# Shaping a nanobody against RsfS

The target is the bacterial ribosomal silencing factor RsfS: MQGKALQDFVIDKIDDLKGQDIVTLDVKGKSSITDCMIICTGTSTRHVVSIANHVVQESRAAGLIPFGVEGENVADWVVVDLGDVIVHVMQEESRQLYELEKLWG

The starting nanobody, numbered sequentially along its chain, is: QVQLVESGGGLVQAGGSLRLSCAASGFTFSEYVVHWYRQAPGKEREWVAAIAPSSGTTHYADSVKGRFTISRDNAKNTVYLQMNSLKPEDTAVYYCNVHRPSPDGRIENYWGQGTQVTVSA

This is the structural model for those sequences.
Amino acid sequence: MQGKALQDFVIDKIDDLKGQDIVTLDVKGKSSITDCMIICTGTSTRHVVSIANHVVQESRAAGLIPFGVEGENVADWVVVDLGDVIVHVMQEESRQLYELEKLWG
Amino acid sequence: QVQLVESGGGLVQAGGSLRLSCAASGFTFSEYVVHWYRQAPGKEREWVAAIAPSSGTTHYADSVKGRFTISRDNAKNTVYLQMNSLKPEDTAVYYCNVHRPSPDGRIENYWGQGTQVTVSA
């Protein structure tokens, strides 16, 4: 599973747990390793971790092993690397602080 | 080569003020969140403050809110921490940290070597 199908899969899994303000950024031409960033907001530390874990677990069940997961211990921002798609699950404060949409949009 | 150099530390009496600077080189400073951290001897490193790349959003630990102000000058590749109403418990080595997630899932994360702040009673 890759490309648009992977993007749609990730969005669906974020929606399953009510992830907010989902944004997809096409980063082909800006990154040599991934095609797409998906950014969403969790309303609490626990919600951020829950969304990220759901994406990880459902990806594994679909036969796609994440290349990495970062930030779980901090829990205000978790990054899930699925290769063609990088998922950023963030609390609103962190999302505004890091300005990923401005930097990569 | 990425470099972060903190300065402005020193010895100050309680109630006094200091302004720390962190000068950056070797990367596109205006794209990075800057954090200040501090570490007292024998204690874990503690987050103090952060500032967004385009100077819009600042965040502070509760222990310093209202007393410390983080700011940045992207033209000079420098971030500042204005520390007012200093207390002995603010005694620590203060570190700047620059931080940017990349689209490929890497977190670009660089630390300075620190500057000592000592607040006497």

Every structure and binding outcome here is a computed prediction, not a measurement.

## The CDR2 and CDR3 loops

With P53E in CDR2 and D104N in CDR3 installed, the nanobody is predicted to be an inferior binder. One loop gains a negative charge and the other loses one. Neither this variant nor the start has a reliable placement on RsfS, so contacts cannot explain the result. The start remains the working design.

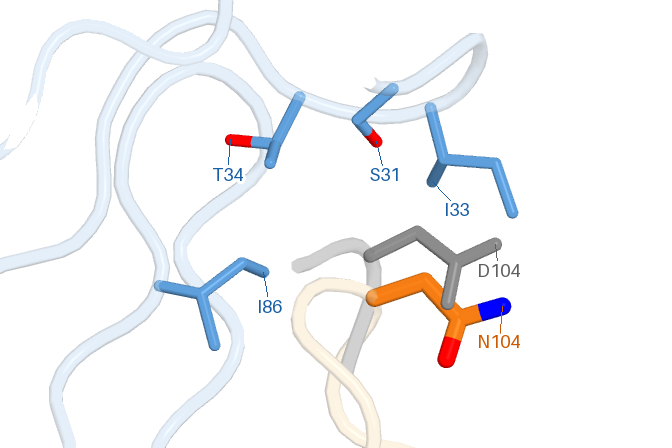
D104N is shown with the old side chain gray, the new one orange, and target Ser31, Ile33, Thr34 and Ile86 blue. Throughout, dashed lines are the polar contacts of just the one model drawn; the text goes by what most predictions agree on, which may be fewer bonds.

For the P53K and P103R variant, predicted affinity declines. A rigid proline in each loop becomes a flexible, positive residue, but the binding mode stays uncertain and neither mutation is kept.

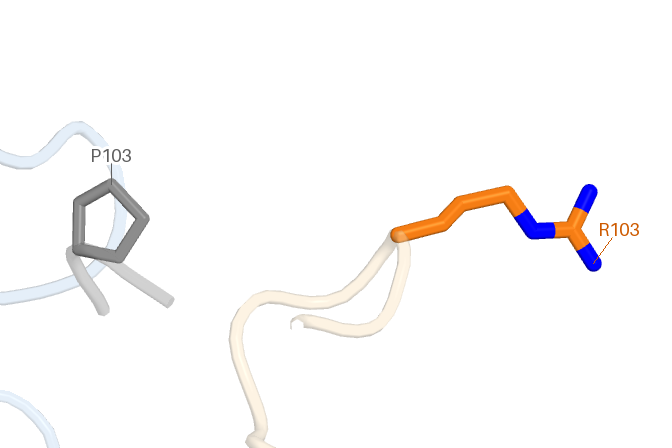
P103R is shown with the old binder laid onto the new pose and no target residue near enough to draw.

If P53V, S54T and D104Y are made, the nanobody is expected to bind worse. Branched side chains in CDR2 and an aromatic ring in CDR3 still yield no trustworthy interface, so the start stands.

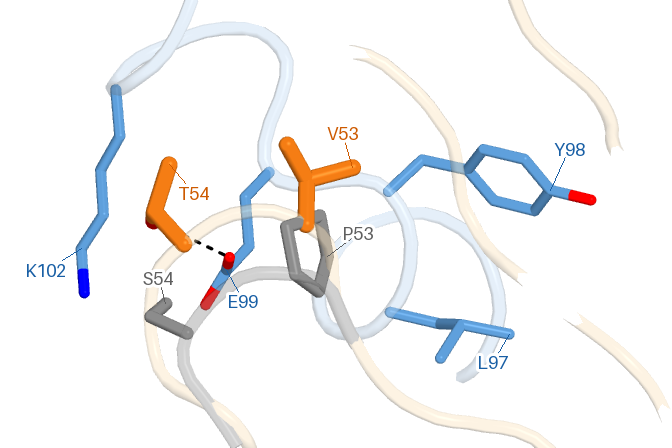
S54T and P53V appear with target Leu97, Tyr98, Glu99 and Lys102.

The modelled complex bearing I107E in CDR3 is likely tighter than the starting one. The nanobody now has an interpretable placement, yet its Glu107 makes no consistent target contact, leaving the gain unexplained. This variant becomes the working design.

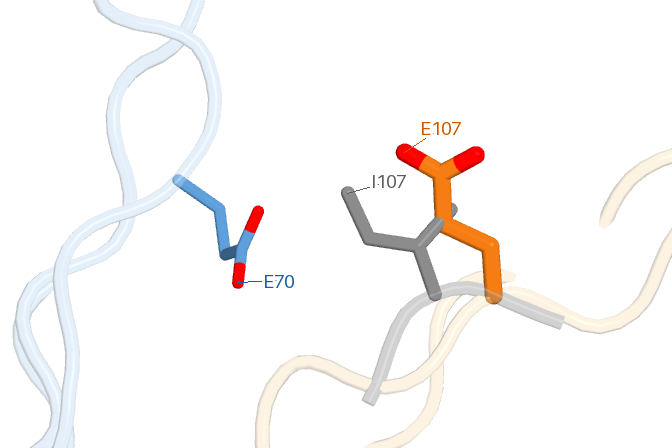
I107E appears with target Glu70.

## Around target Leu97, Glu99 and Ile33

The prediction for A52T, S55G and R100T is a large loss. In the working design, Ala52 rests against target Leu97, Ser55 hydrogen-bonds to target Glu99, and Arg100 lies against target Leu103. The variant cannot be placed reliably and is dropped. Crowding at position 52 or losing the serine hydroxyl might contribute.

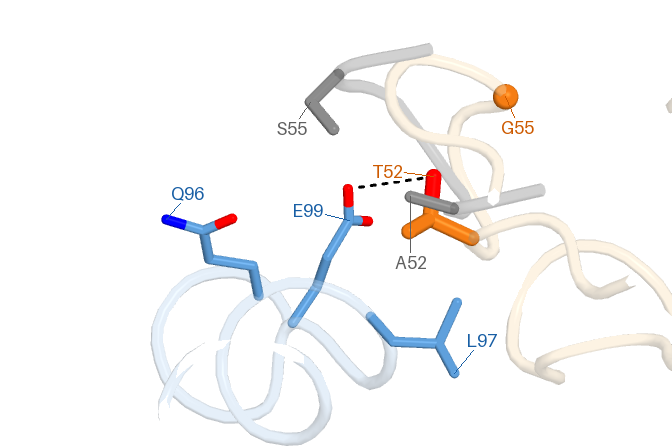
A52T and S55G appear with target Gln96, Leu97 and Glu99.

With S54D and D104G installed, the nanobody is predicted to be an equivalent binder. Its Ser54 hydrogen-bonds to target Glu99 and Lys102, whereas Asp54 forms a salt bridge with the lysine but sits near the like-charged glutamate. Gly104 only grazes target Ile33, which Asp104 packs against.

Elsewhere, binder Ser55 loses its bonds to target Glu99, Pro101 replaces Arg100 against target Leu103, and Arg106 reaches target Asp76 and Trp77. These changes may cancel, and the working design stays.

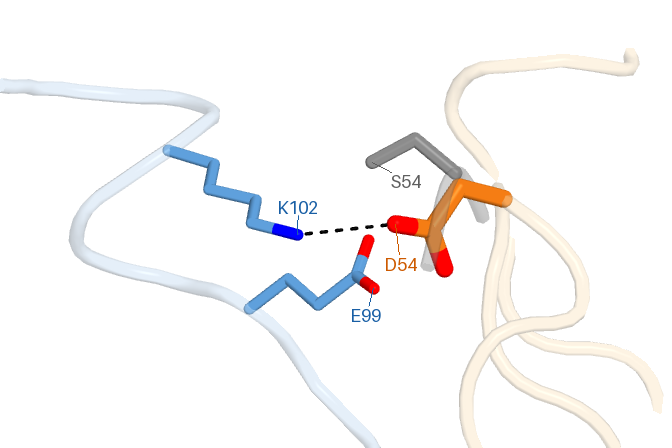
S54D appears with target Glu99 and Lys102.

For the V33D, S54N and S55R variant, predicted affinity falls sharply. Val33 in CDR1 normally sits against target Leu97 and Tyr98, while both serines bond to target Glu99. Burying a carboxylate against nonpolar side chains is plausibly costly, though the serine replacements may also matter. No dependable pose remains, and the variant is discarded.

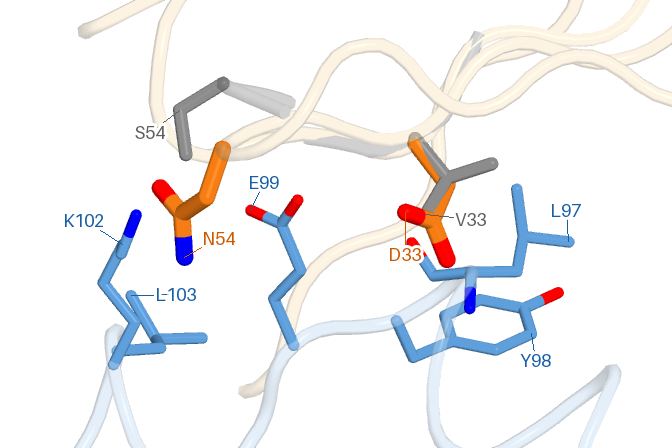
S54N and V33D, laid onto the earlier design's pose, appear with target Leu97, Tyr98, Glu99, Lys102 and Leu103.

If I51V, S54Q and H59Q are made in CDR2, the nanobody is expected to bind about equally well. Position 51 only brushes target Leu97 either way. Gln54 keeps the backbone hydrogen bond to target Glu99 but loses the serine's other bonds. Gln59 stays against target Leu97 and trades packing on target Glu93 for a bond to its backbone, while binder Pro103 reaches target Val27. The exchanges seem tolerated, but none is carried forward.

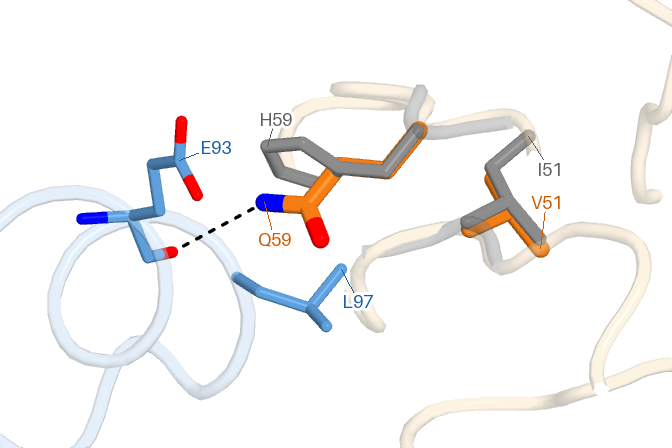
H59Q and I51V appear with target Glu93 and Leu97.

The modelled complex bearing R100G and D104S is likely looser than with the working design. These mutations replace CDR3 side chains that touch target Leu103 and Ile33, respectively. With the new placement uncertain, the cause is unclear, and the pair is set aside.

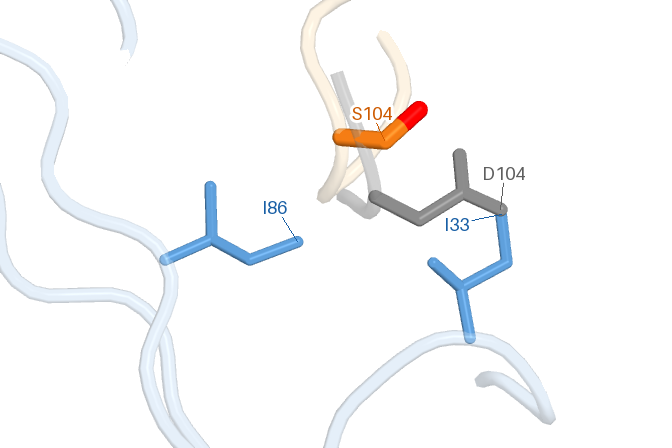
D104S appears with target Ile33 and Ile86.

The prediction for P53K, H99F and P103S is a large loss. Beforehand, binder Pro53 lies against target Glu99, His99 packs and hydrogen-bonds with target Tyr98, and Pro103 meets target Ser31, Met37 and Trp104. Removing the prolines may cost both packing and loop rigidity. The variant has no convincing pose and is dropped.

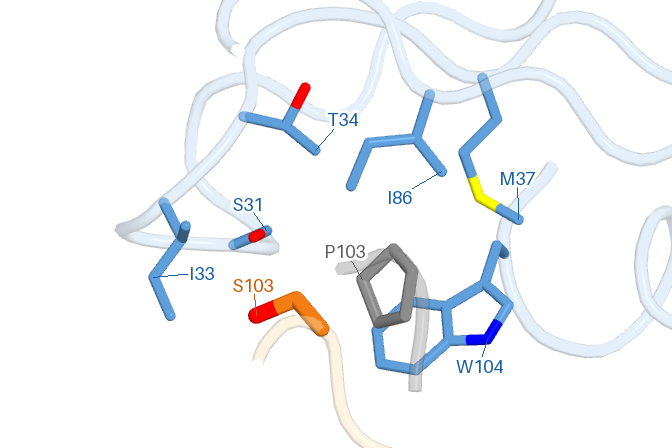
P103S, laid onto the earlier design's pose, appears with target residues including Ser31, Met37 and Trp104.

With A50F, H59R and D104W installed, the nanobody is predicted to be a far inferior binder. Its Ala50 and His59 both touch target Leu97, and its Asp104 touches target Ile33. Every replacement is larger, so crowding is a reasonable guess, although no reliable structure supports it. The working design is unchanged.

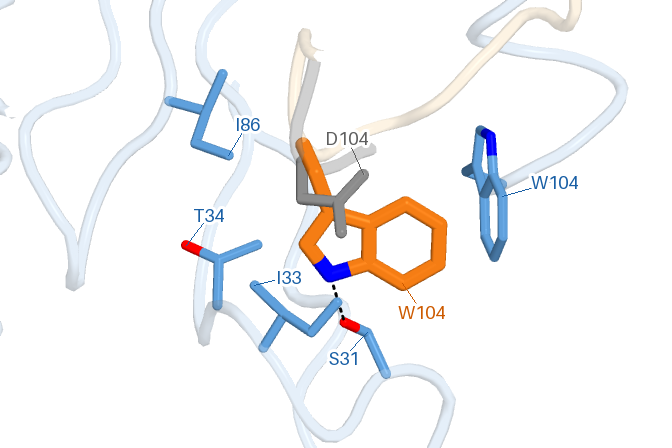
D104W appears with target Ser31, Ile33, Thr34, Ile86 and Trp104.

For the G56D variant, predicted affinity improves. Gly56 in CDR2 has no lasting target contact, whereas Asp56 forms a salt bridge with target Lys102, and binder Thr57 settles against target Gln96 and Leu97. These gains apparently outweigh the nearby negative charge of target Glu99 and the loss of bonds from Ser54 to target Lys102 and from Ser55 to target Glu99. G56D joins the working design.

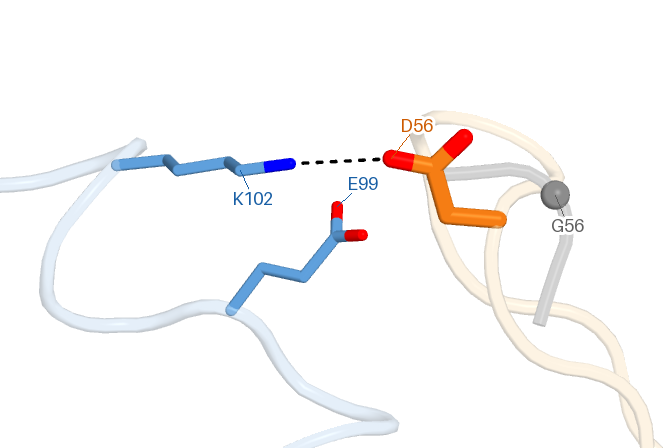
G56D appears with target Glu99 and Lys102.

## The target's strands and neighbouring surfaces

If A52S, P101L and R106H are made, the nanobody is expected to bind better. Ser52 keeps alanine's packing on target Leu97 and Glu99 and adds a hydrogen bond to the glutamate. Leu101 retains target Trp77 while exchanging target Tyr98 and Leu100 for His88. His106 skims target Ile33, where arginine had no steady partner.

Binder Pro53 also takes over target Leu103 from Arg100, while contacts with target Gln96 and Met37 lapse. The small hydroxyl and the longer nonpolar side chain may each help, but neither is isolated. All three mutations are kept.

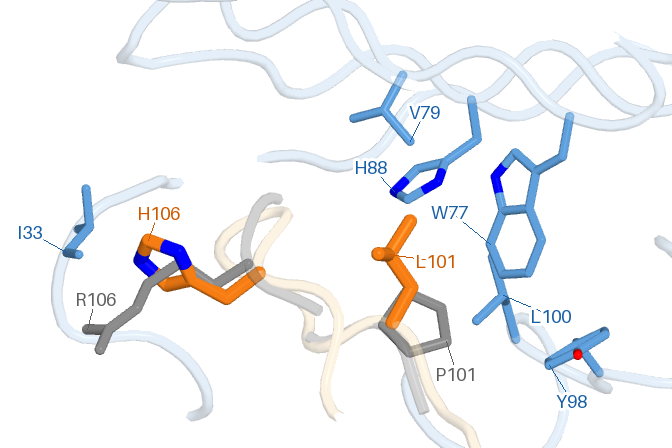
P101L and R106H appear with target Ile33, Trp77, Val79, His88, Tyr98 and Leu100.

The modelled complex bearing the reversion E107I is likely looser. Glu107 now sits near the like-charged target Glu70, isoleucine packs against that residue instead, and binder His99 gains target Trp77. These contacts look favourable and do not explain the loss. The working design stays as it is.

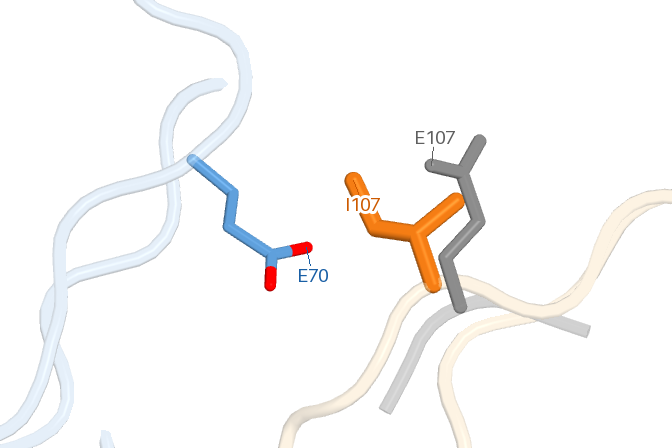
E107I appears with target Glu70.

The prediction for T57V, R100G and E107I together is a gain. Val57 keeps threonine's contact with target Leu97, and position 100 has only glancing contacts before and after. Ile107 now makes a backbone hydrogen bond to target Glu70 and lies across the strand residues Glu70, Trp77 and Val79. Binder His106 also bonds to that glutamate, while His59, Pro103 and Asp104 release target Leu97, Trp104 and Ile33, respectively.

Since E107I alone is unfavourable, context matters: glycine may let CDR3 bend to seat the isoleucine, though T57V could contribute too. All three enter the working design.

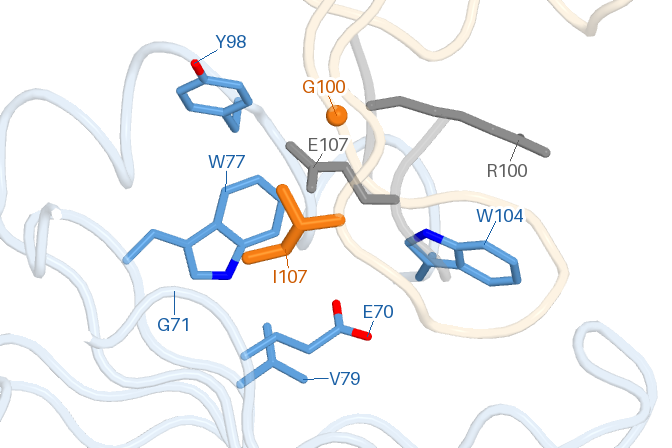
E107I and R100G appear with target Glu70, Gly71, Trp77, Val79, Tyr98 and Trp104.

With H59W installed in CDR2, the nanobody is predicted to be an inferior binder. Histidine rests against target Glu93, whereas tryptophan loses that contact and merely brushes target Gln96 and Leu97. The larger ring seems to fit this helix poorly, so His59 stays.

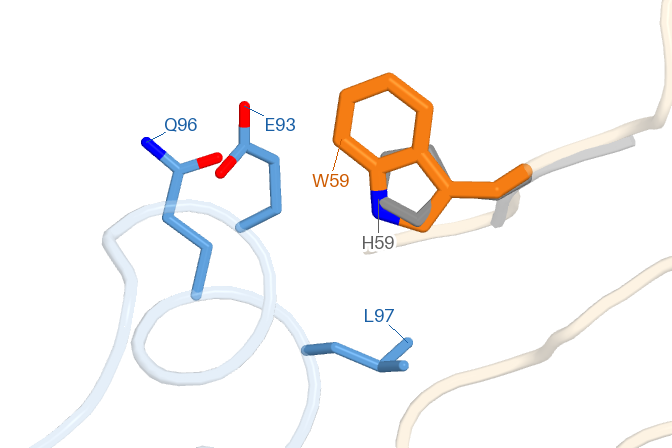
H59W appears with target Glu93, Gln96 and Leu97.

For the E31L and G105F variant, predicted affinity improves. Leu31 in CDR1 touches target Leu103, as glutamate did, but offers it a nonpolar partner. In CDR3, Gly105 hardly reaches the target, whereas Phe105 nestles among target Ser31, Ile33, Thr34, Met37, Ile86 and Trp104. Filling this largely hydrophobic patch is a plausible benefit, though the two mutations are not separated. Both are kept.

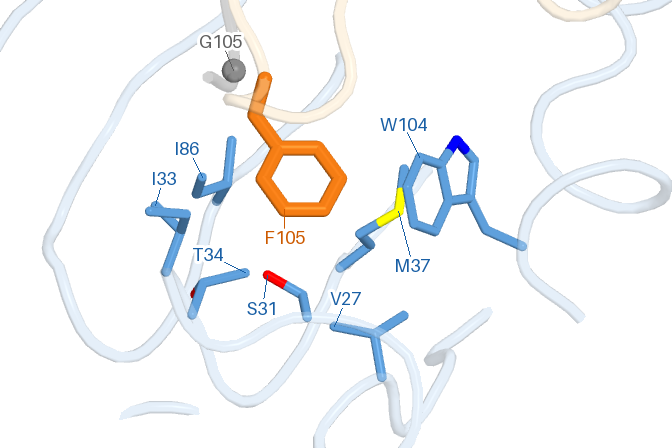
G105F appears with target Val27, Ser31, Ile33, Thr34, Met37, Ile86 and Trp104.

If F105L and I107F are made, the nanobody is expected to bind far worse. Leu105 retains only target Ile33 and Ile86, while Phe107 keeps the same partners and backbone bond as isoleucine. This suggests that leucine underfills the patch, although extra bulk at 107 may also hurt. Neither is adopted.

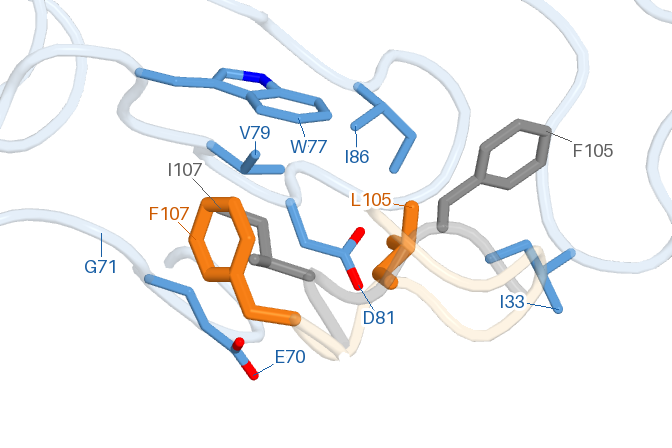
F105L and I107F appear with target residues including Ile33, Glu70, Trp77, Val79 and Ile86.

The modelled complex bearing H99K in CDR3 is likely about as tight as with the working design. Lysine still lies against target Tyr98 but lacks histidine's hydrogen bond to it, suggesting that this bond is dispensable here. His99 is retained.

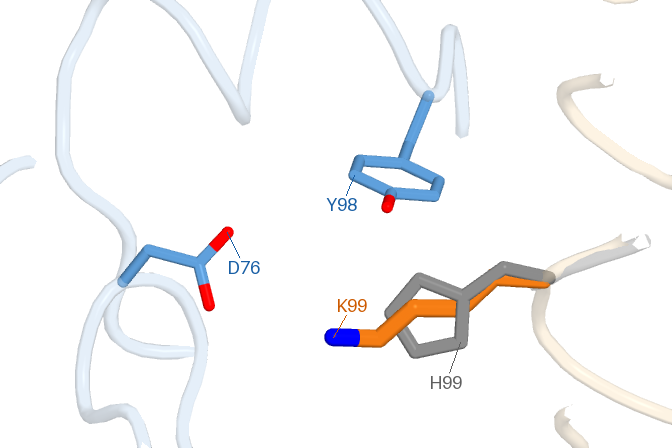
H99K appears with target Asp76 and Tyr98.

## The whole interface

The best design carries E31L, A52S, G56D, T57V, R100G, P101L, G105F and R106H, with position 107 back at isoleucine. It has a confidently modelled interface and is predicted to bind far better than the start.

Its sequence is: QVQLVESGGGLVQAGGSLRLSCAASGFTFSLYVVHWYRQAPGKEREWVAAISPSSDVTHYADSVKGRFTISRDNAKNTVYLQMNSLKPEDTAVYYCNVHGLSPDFHIENYWGQGTQVTVSA

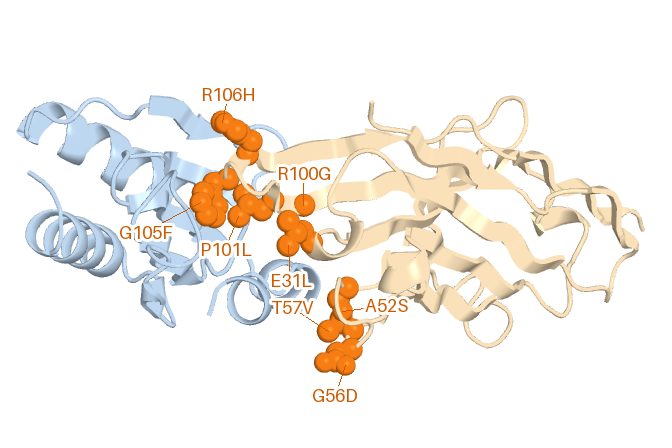
The final complex shows the target in pale blue and the binder in pale orange, with side chains that differ from the start as orange spheres.

In CDR3, the predictions favour hydrophobic side chains matched to their sites: an aromatic Phe105 in the patch around target Ile33, Met37 and Trp104, Leu101 against target Trp77, His88 and Leu100, and Ile107 across the target's strands. That isoleucine is favoured when it arrives with Gly100 and Val57, and it joins binder His106 in hydrogen bonding to target Glu70.

Around target Leu97, they favour compact nonpolar residues at binder positions 33, 50 and 57. Nearby, binder His35 and His99 bond to target Tyr98, and binder Leu31 and Pro53 cover target Leu103. The charged target residues suit polar partners, with binder Ser52 and Ser54 bonding to Glu99 and binder Asp56 pairing with Lys102.

The predictions disfavour tryptophan at binder position 59. On the weaker evidence of combined mutations, they also argue against a negative charge at 33, bulk at 50, replacing Pro53 or Pro103, and shrinking Phe105.